# Substitutions in an antibody Fv against ribosomal protein uL23

The target is large ribosomal subunit protein uL23 from Candidatus Moranbacteria.

Target sequence: MASENNLIAYKTIVEPWITEAATEMAALNKYVFKVFNEADKNQIKRAVEELYKVKAISVRTINVPGKKRARGKIVGRKAGYKKAIVTLKEGDSIDIFGNK

Starting Fv, with each chain numbered sequentially: VH: EVQLQESGPSLVKPSQTLSLTCSVTGDSVSDARWSWIRKFPGNKLEYMGYISYDGSTLYHPSLKSRISITRDTSKNQYYLQLNSVTTEDTATYYCASGNLSVWGAGTTVTVSS VL: DIVLTQSPATLSVTPGDSVSLSCRASQSIIRYLHWYQQKSHESPRLLIKYAKFLQSGIPSRFSGSGSGTDFTLSINSVETEDFGMYFCQQNFEGSWTFGGGTKLEIK

Co-folded model of the target and the binder:
Amino acid sequence: MASENNLIAYKTIVEPWITEAATEMAALNKYVFKVFNEADKNQIKRAVEELYKVKAISVRTINVPGKKRARGKIVGRKAGYKKAIVTLKEGDSIDIFGNK
Amino acid sequence: EVQLQESGPSLVKPSQTLSLTCSVTGDSVSDARWSWIRKFPGNKLEYMGYISYDGSTLYHPSLKSRISITRDTSKNQYYLQLNSVTTEDTATYYCASGNLSVWGAGTTVTVSS
Amino acid sequence: DIVLTQSPATLSVTPGDSVSLSCRASQSIIRYLHWYQQKSHESPRLLIKYAKFLQSGIPSRFSGSGSGTDFTLSINSVETEDFGMYFCQQNFEGSWTFGGGTKLEIK
């Protein structure tokens, strides 16, 4: 059970989003993560709860589309990504780098 | 409204185990993260650790060999045990919500022979 | 561990004065800095989280500013109920740490 949840977490969360803008979200008890495109809300909720040992009450996802990139006549794409905004239960918080 | 209250002995002898109780009202001890903090003479505060909603714990590295945080969901309480205390463990002990937004009143524990 | 250095250690003022309390971090903590008030024989009370967000029920004469390593708690027109200890606290990384405190006392 715990090891299966850990495997799901590693396949779900890419990294936390650490910016000054993220602190404004954290003040509302909301935390932003970059997640894999295939992750759904339930997987993200479980992953955050298992990684940070907090209770999440909602998850909102945002698909950020890729951008075209050109080098001469060759058009490539900067890959898109998925963001998750996770709202925690009042009283819970996430310390991004862990409390060691 | 969440409220926390510490209880336990005010005097503990060196080498004994310090045991404190935090009684929680207004939320379930199994539905959130709960913390212990202490304040030494001279106003130095130290974060001791927490217990999470699923019973897992995280401890300050300097205390890891001596500390235990546990809970009893039927009594809606969580507990601090600190083994092998010395006079340096004399402090006011606080329980608090996991994000430190709500604190108990604190209980002063003196470690003395 | 991230060290938080508060200055001054003691600040003596007359009610009605406006004051600023400093907290400096040993490394950047972005805005993961919180302010607490503790009066004699009371528990700490959260005033401001994430450097600048005033908590519900805290008077608007309190405000916070700063980012990175330098943070300020400001009290506009100190009232008699404001005297006591003020602590900053970081939850950016590692073990959470507190500053040594600033005592705000009547002149």

All structures and outcomes here are computed predictions, not measurements.

## Round 1: heavy-chain Y53F and S56D

With heavy-chain Y53F and S56D, predicted association with the target seems to deteriorate. In CDR-H2, F53 still packs against target K53 and V54, and D56 gains a salt bridge to target K53. However, heavy-chain D31 loses its salt bridge to target K55, and heavy-chain S52 its hydrogen bond to the target K53 backbone, which may outweigh the gain. The starting design remains the baseline.

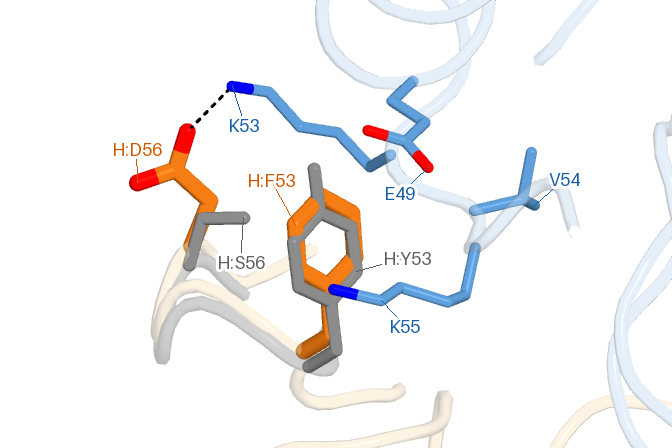
Heavy-chain Y53F and S56D, old side chains gray and new orange, with target E49, K53, V54 and K55 in blue. Each close-up shows one of several predicted models, with close polar atoms joined by dashes; the text follows the consensus of the predictions, so the two can differ.

## Round 2: heavy-chain N99R

Predicted affinity for the heavy-chain N99R variant drops sharply. N99 in CDR-H3 lies against target G91, their backbones hydrogen-bonded. Arginine may be too bulky for so close an approach, though the variant cannot be placed reliably.

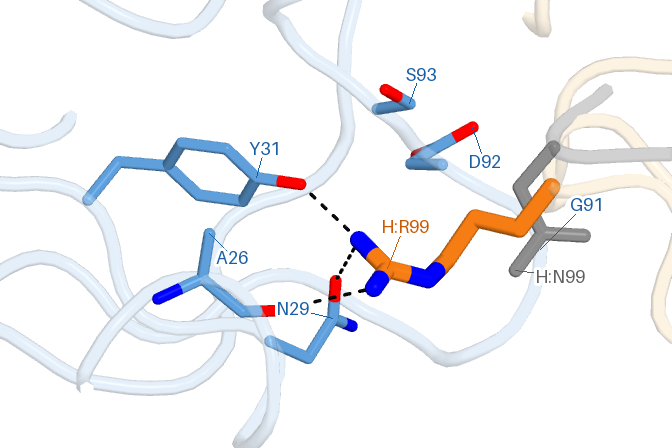
Heavy-chain N99R with target G91, D92 and S93.

## Round 3: heavy-chain Y53F and light-chain F92W

The binder takes heavy-chain Y53F and light-chain F92W, and its modelled grip loosens. Heavy-chain F53 keeps the tyrosine's packing partners, while the larger ring in CDR-L3 leaves target F97 for target I18. Either substitution could be responsible.

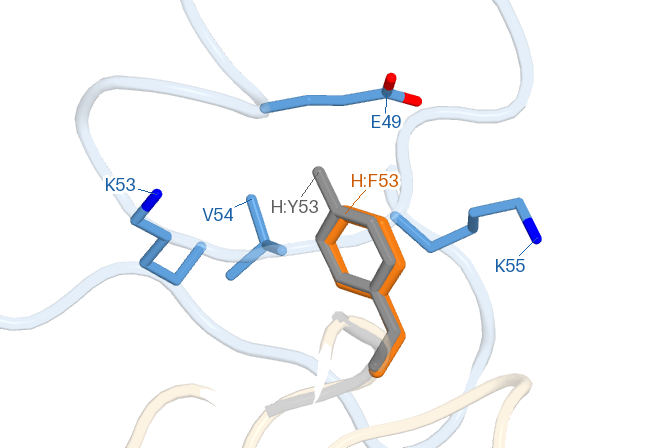
Heavy-chain Y53F with target K53, V54 and K55.

## Round 4: heavy-chain S56D

The binder bearing heavy-chain S56D is predicted to perform like the baseline, which stays unchanged. A glancing contact with target K53 becomes a salt bridge, but heavy-chain S52 again loses its hydrogen bond, apparently an even trade. This points toward Y53F as the liability in round 1.

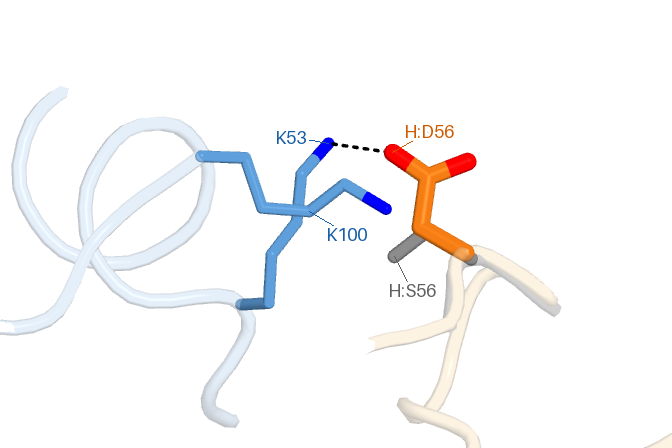
Heavy-chain S56D with target K53 and K100.

## Round 5: heavy-chain D31Y and S52Q

The computed effect of heavy-chain D31Y and S52Q on binding is strongly negative. The small originals provide a salt bridge to target K55 and a hydrogen bond to the target K53 backbone. Lost charge or added bulk could matter, but no dependable structure emerges.

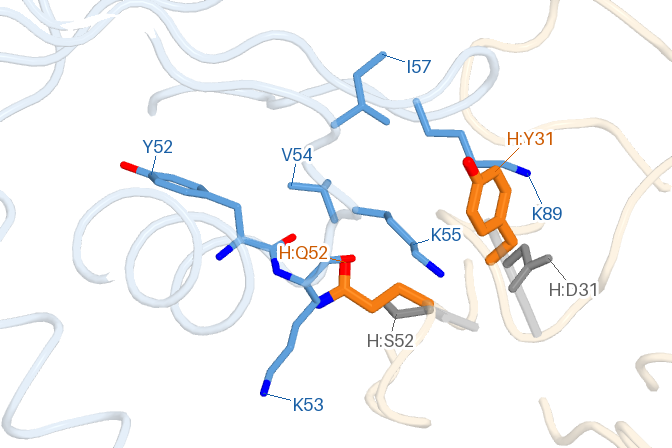
Heavy-chain D31Y and S52Q, overlaid on the earlier design's pose, with target K53, K55 and K89.

## Round 6: light-chain Y50N

In the modelled complex, the light-chain Y50N variant binds far less favorably than the baseline. Y50 in CDR-L2 covers target T23, A26 and A27 and hydrogen-bonds to target Y31. Asparagine is probably too small and polar for this helical patch, and its placement is uncertain.

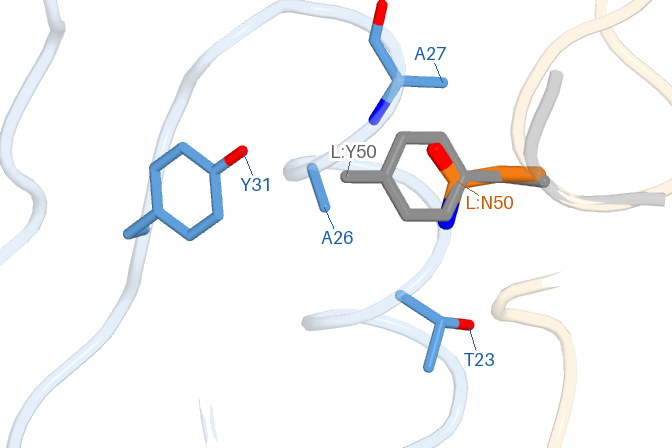
Light-chain Y50N with target T23, A26, A27 and Y31.

## Round 7: heavy-chain L58M

With heavy-chain L58M, predicted association seems to hold. The CDR-H2 leucine rests against target N99, whereas methionine finds no lasting partner, suggesting that this contact contributes little. The substitution is not kept.

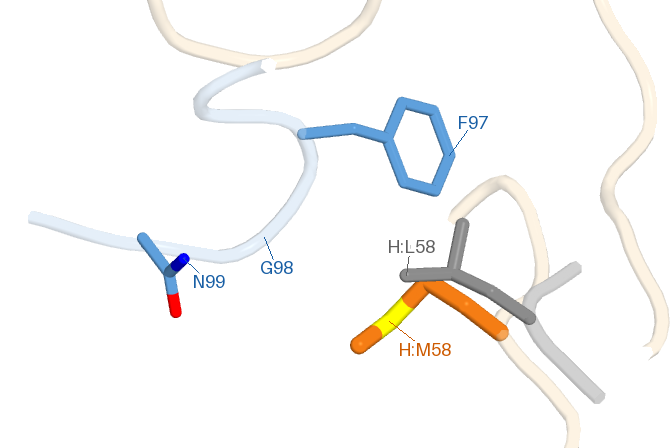
Heavy-chain L58M with target F97, G98 and N99.

## Round 8: heavy-chain R33E

Predicted affinity for the heavy-chain R33E variant falls steeply. R33 in CDR-H1 hydrogen-bonds to the backbone of target Y52 and S93. Glutamate cannot donate such bonds and might repel target D92, although the variant's binding geometry is unresolved.

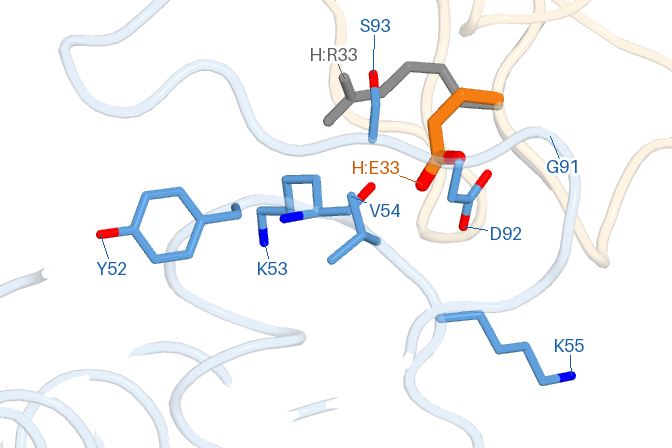
Heavy-chain R33E, overlaid on the earlier design's pose, with target Y52, D92 and S93.

## Round 9: light-chain Y50F and E93A

The binder takes light-chain Y50F and E93A, and its predicted grip tightens. F50 stays against target A26 and A27, giving up target T23 and the hydrogen bond to target Y31. A93 still touches target F97, and light-chain F92 gains a backbone hydrogen bond to that residue. Trimming the glutamate may let CDR-L3 settle closer, but neither substitution is isolated. Both enter the baseline.

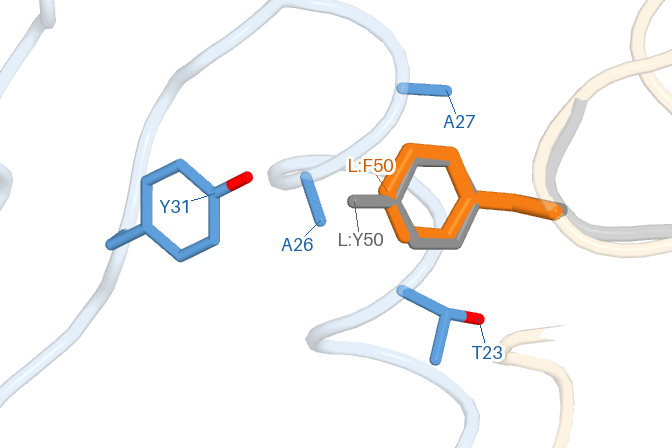
Light-chain Y50F with target T23, A26, A27 and Y31.

## Round 10: light-chain I30N

The binder bearing light-chain I30N is predicted to fall far short of the new baseline. The CDR-L1 isoleucine packs against target E20, while asparagine only grazes target I18 and T23. Nonpolar bulk seems to matter here.

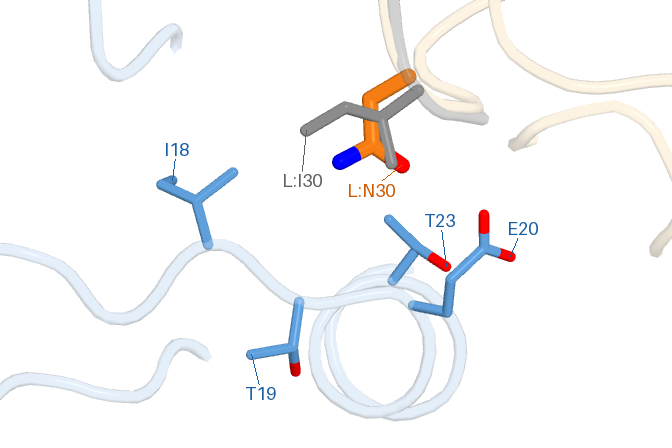
Light-chain I30N with target I18, E20 and T23.

## Round 11: light-chain R31Y

The expected effect of light-chain R31Y on binding is negative. Tyrosine keeps contact with target T23 but cannot replace arginine's salt bridge to target E20. The bridge from light-chain K52 to target E24 also disappears. This acidic helix appears to prefer positive partners.

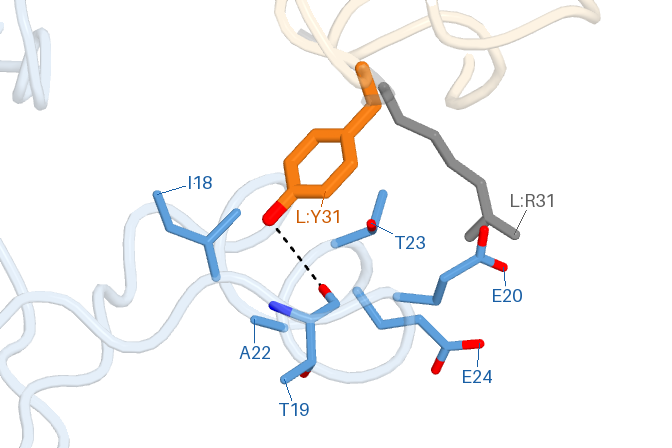
Light-chain R31Y with target E20, T23 and E24.

## Round 12: light-chain W96R

In the modelled complex, the light-chain W96R variant binds more favorably than the baseline. Tryptophan merely lies against target D95. Arginine keeps that packing and adds a salt bridge to it, plus a hydrogen bond to target S93.

Nearby, light-chain N91 gains a hydrogen bond to target D95, and light-chain G94 pairs its backbone with target F97 and N99. Matching the aspartate's charge plausibly helps seat CDR-L3 along the target's C-terminal loop. W96R joins the baseline.

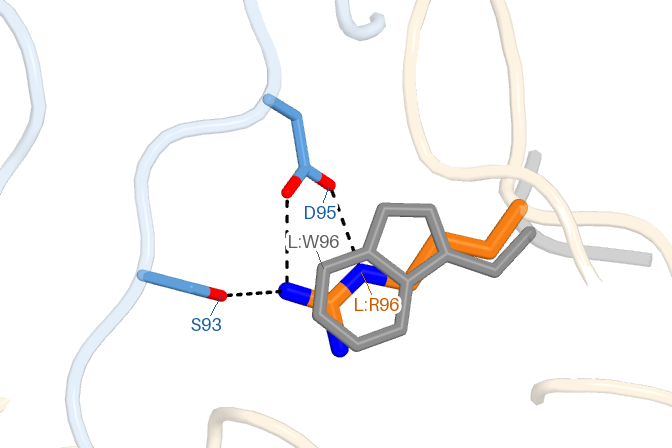
Light-chain W96R with target S93 and D95.

## Round 13: heavy-chain R33L and light-chain F92M

With heavy-chain R33L and light-chain F92M, predicted association seems to deteriorate badly. Leucine touches target V54 and D92 but forfeits arginine's hydrogen bonds to the backbone of target Y52, K53 and S93. Methionine keeps target F97 but loses target I96, and light-chain G94 loses both backbone bonds. The damage could come from either site.

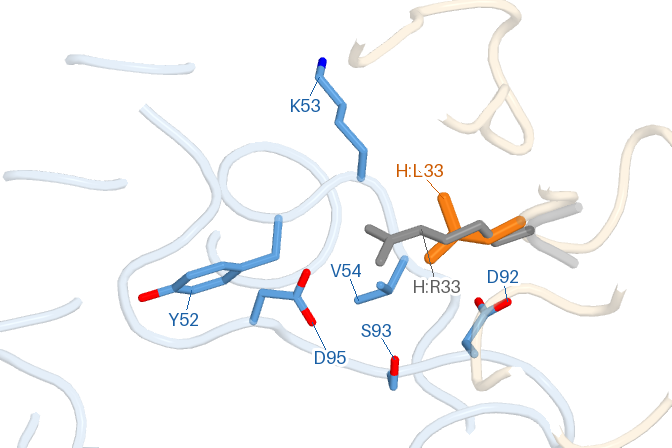
Heavy-chain R33L with target Y52, K53, V54, D92 and S93.

## Round 14: heavy-chain Y50I and light-chain N91L

Predicted affinity for the variant with heavy-chain Y50I and light-chain N91L goes down sharply. Leucine cannot keep asparagine's hydrogen bond to target D95. Heavy-chain position 50 has no stable target contact either way, so any effect there is probably indirect. Heavy-chain R33 also rearranges its contacts, and heavy-chain D27 loses its salt bridge to target K89.

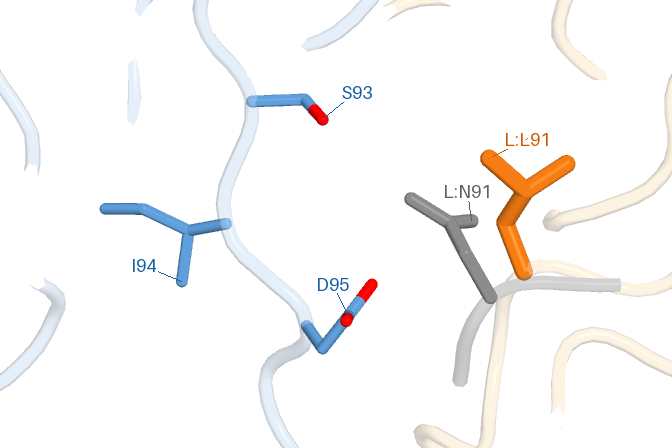
Light-chain N91L with target S93, I94 and D95.

## Round 15: light-chain F92L and A93T

The binder takes light-chain F92L and A93T, and its computed grip loosens. L92 still packs against target I96 and F97, but T93 only brushes the loop where alanine fitted. Light-chain N91 and G94 lose hydrogen bonds to target D95 and F97, respectively, so the pair may unseat CDR-L3.

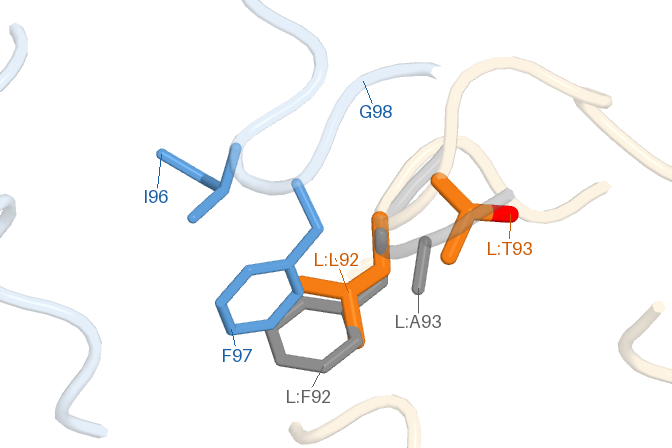
Light-chain F92L and A93T with target I96, F97 and G98.

## Round 16: heavy-chain D27R

The binder bearing heavy-chain D27R is predicted to underperform the baseline. A CDR-H1 salt bridge with target K89 becomes a meeting of positive charges. A new hydrogen bond to the target E90 backbone and a bridge from heavy-chain D31 to target K89 apparently fail to compensate.

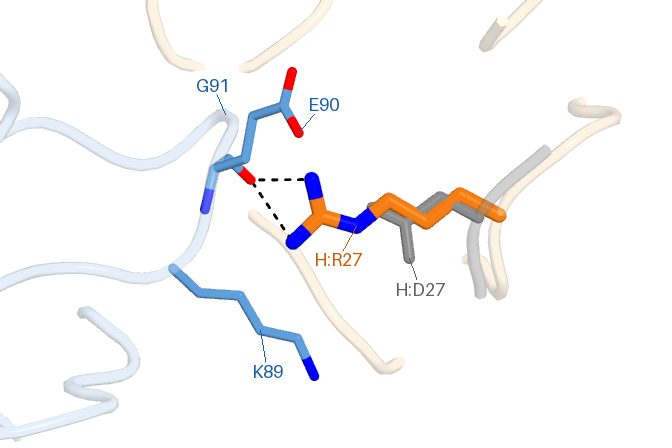
Heavy-chain D27R with target K89, E90 and G91.

## Round 17: heavy-chain S56A and light-chain F50Y

The predicted effect of heavy-chain S56A and light-chain F50Y on binding is negative. Alanine now packs against target K53, and tyrosine regains its hydrogen bond to target Y31. However, heavy-chain S52 and light-chain N91 lose hydrogen bonds, and light-chain A93 leaves target F97. These indirect losses may explain what the local contacts do not.

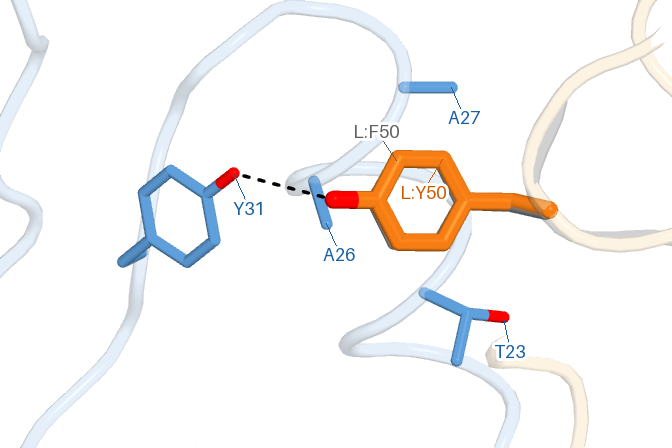
Light-chain F50Y with target A26, A27 and Y31.

## Round 18: light-chain Y32K

In the modelled complex, the light-chain Y32K variant binds far less favorably than the baseline. The CDR-L1 ring spans target T23 and I96, linking helix and loop. A flexible, charged lysine probably cannot fill that space, though there is no trustworthy pose to inspect.

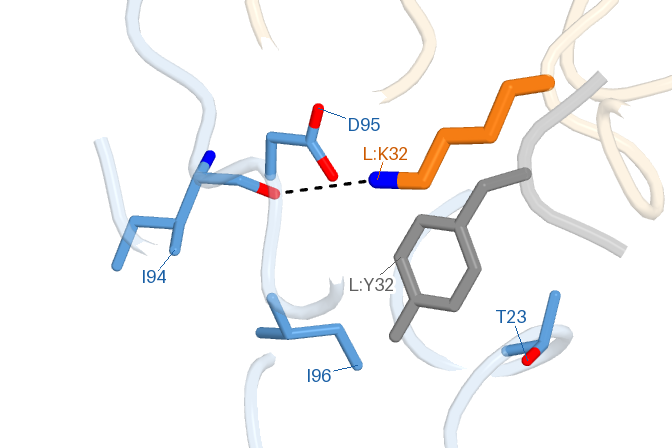
Light-chain Y32K with target T23 and I96.

## The best design and what the target wants

The best design is the round 12 baseline, carrying light-chain Y50F, E93A and W96R. Its interface is confidently modelled, and its predicted binding is far better than the starting design's.

Final sequence: VH: EVQLQESGPSLVKPSQTLSLTCSVTGDSVSDARWSWIRKFPGNKLEYMGYISYDGSTLYHPSLKSRISITRDTSKNQYYLQLNSVTTEDTATYYCASGNLSVWGAGTTVTVSS VL: DIVLTQSPATLSVTPGDSVSLSCRASQSIIRYLHWYQQKSHESPRLLIKFAKFLQSGIPSRFSGSGSGTDFTLSINSVETEDFGMYFCQQNFAGSRTFGGGTKLEIK

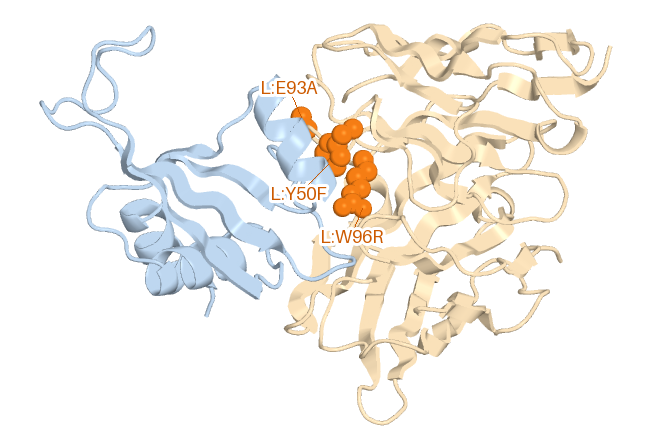
The final complex, target pale blue and binder pale orange, with side chains that differ from the start as orange spheres.

Along the target's C-terminal loop, the predictions favor hydrogen-bond donors: arginine at light-chain 96 for target S93 and D95, arginine at heavy-chain 33 for the backbone, and probably asparagine at light-chain 91. They also favor keeping heavy-chain N99 against target G91. Light-chain F92 and A93 appear to suit target I96 and F97, though that evidence comes from paired substitutions.

Around the target helix, they favor nonpolar bulk at light-chain 30, aromatic rings at light-chain 32 and 50, and positive charge at light-chain 31. Facing the target's lysines, they favor an acid at heavy-chain 27 and, less certainly, the existing heavy-chain D31, S52 and Y53.

The predictions argue against reversing these charges, replacing packing residues with polar ones, or crowding close backbone contacts. An added salt bridge seems to help most when the neighboring hydrogen bonds survive.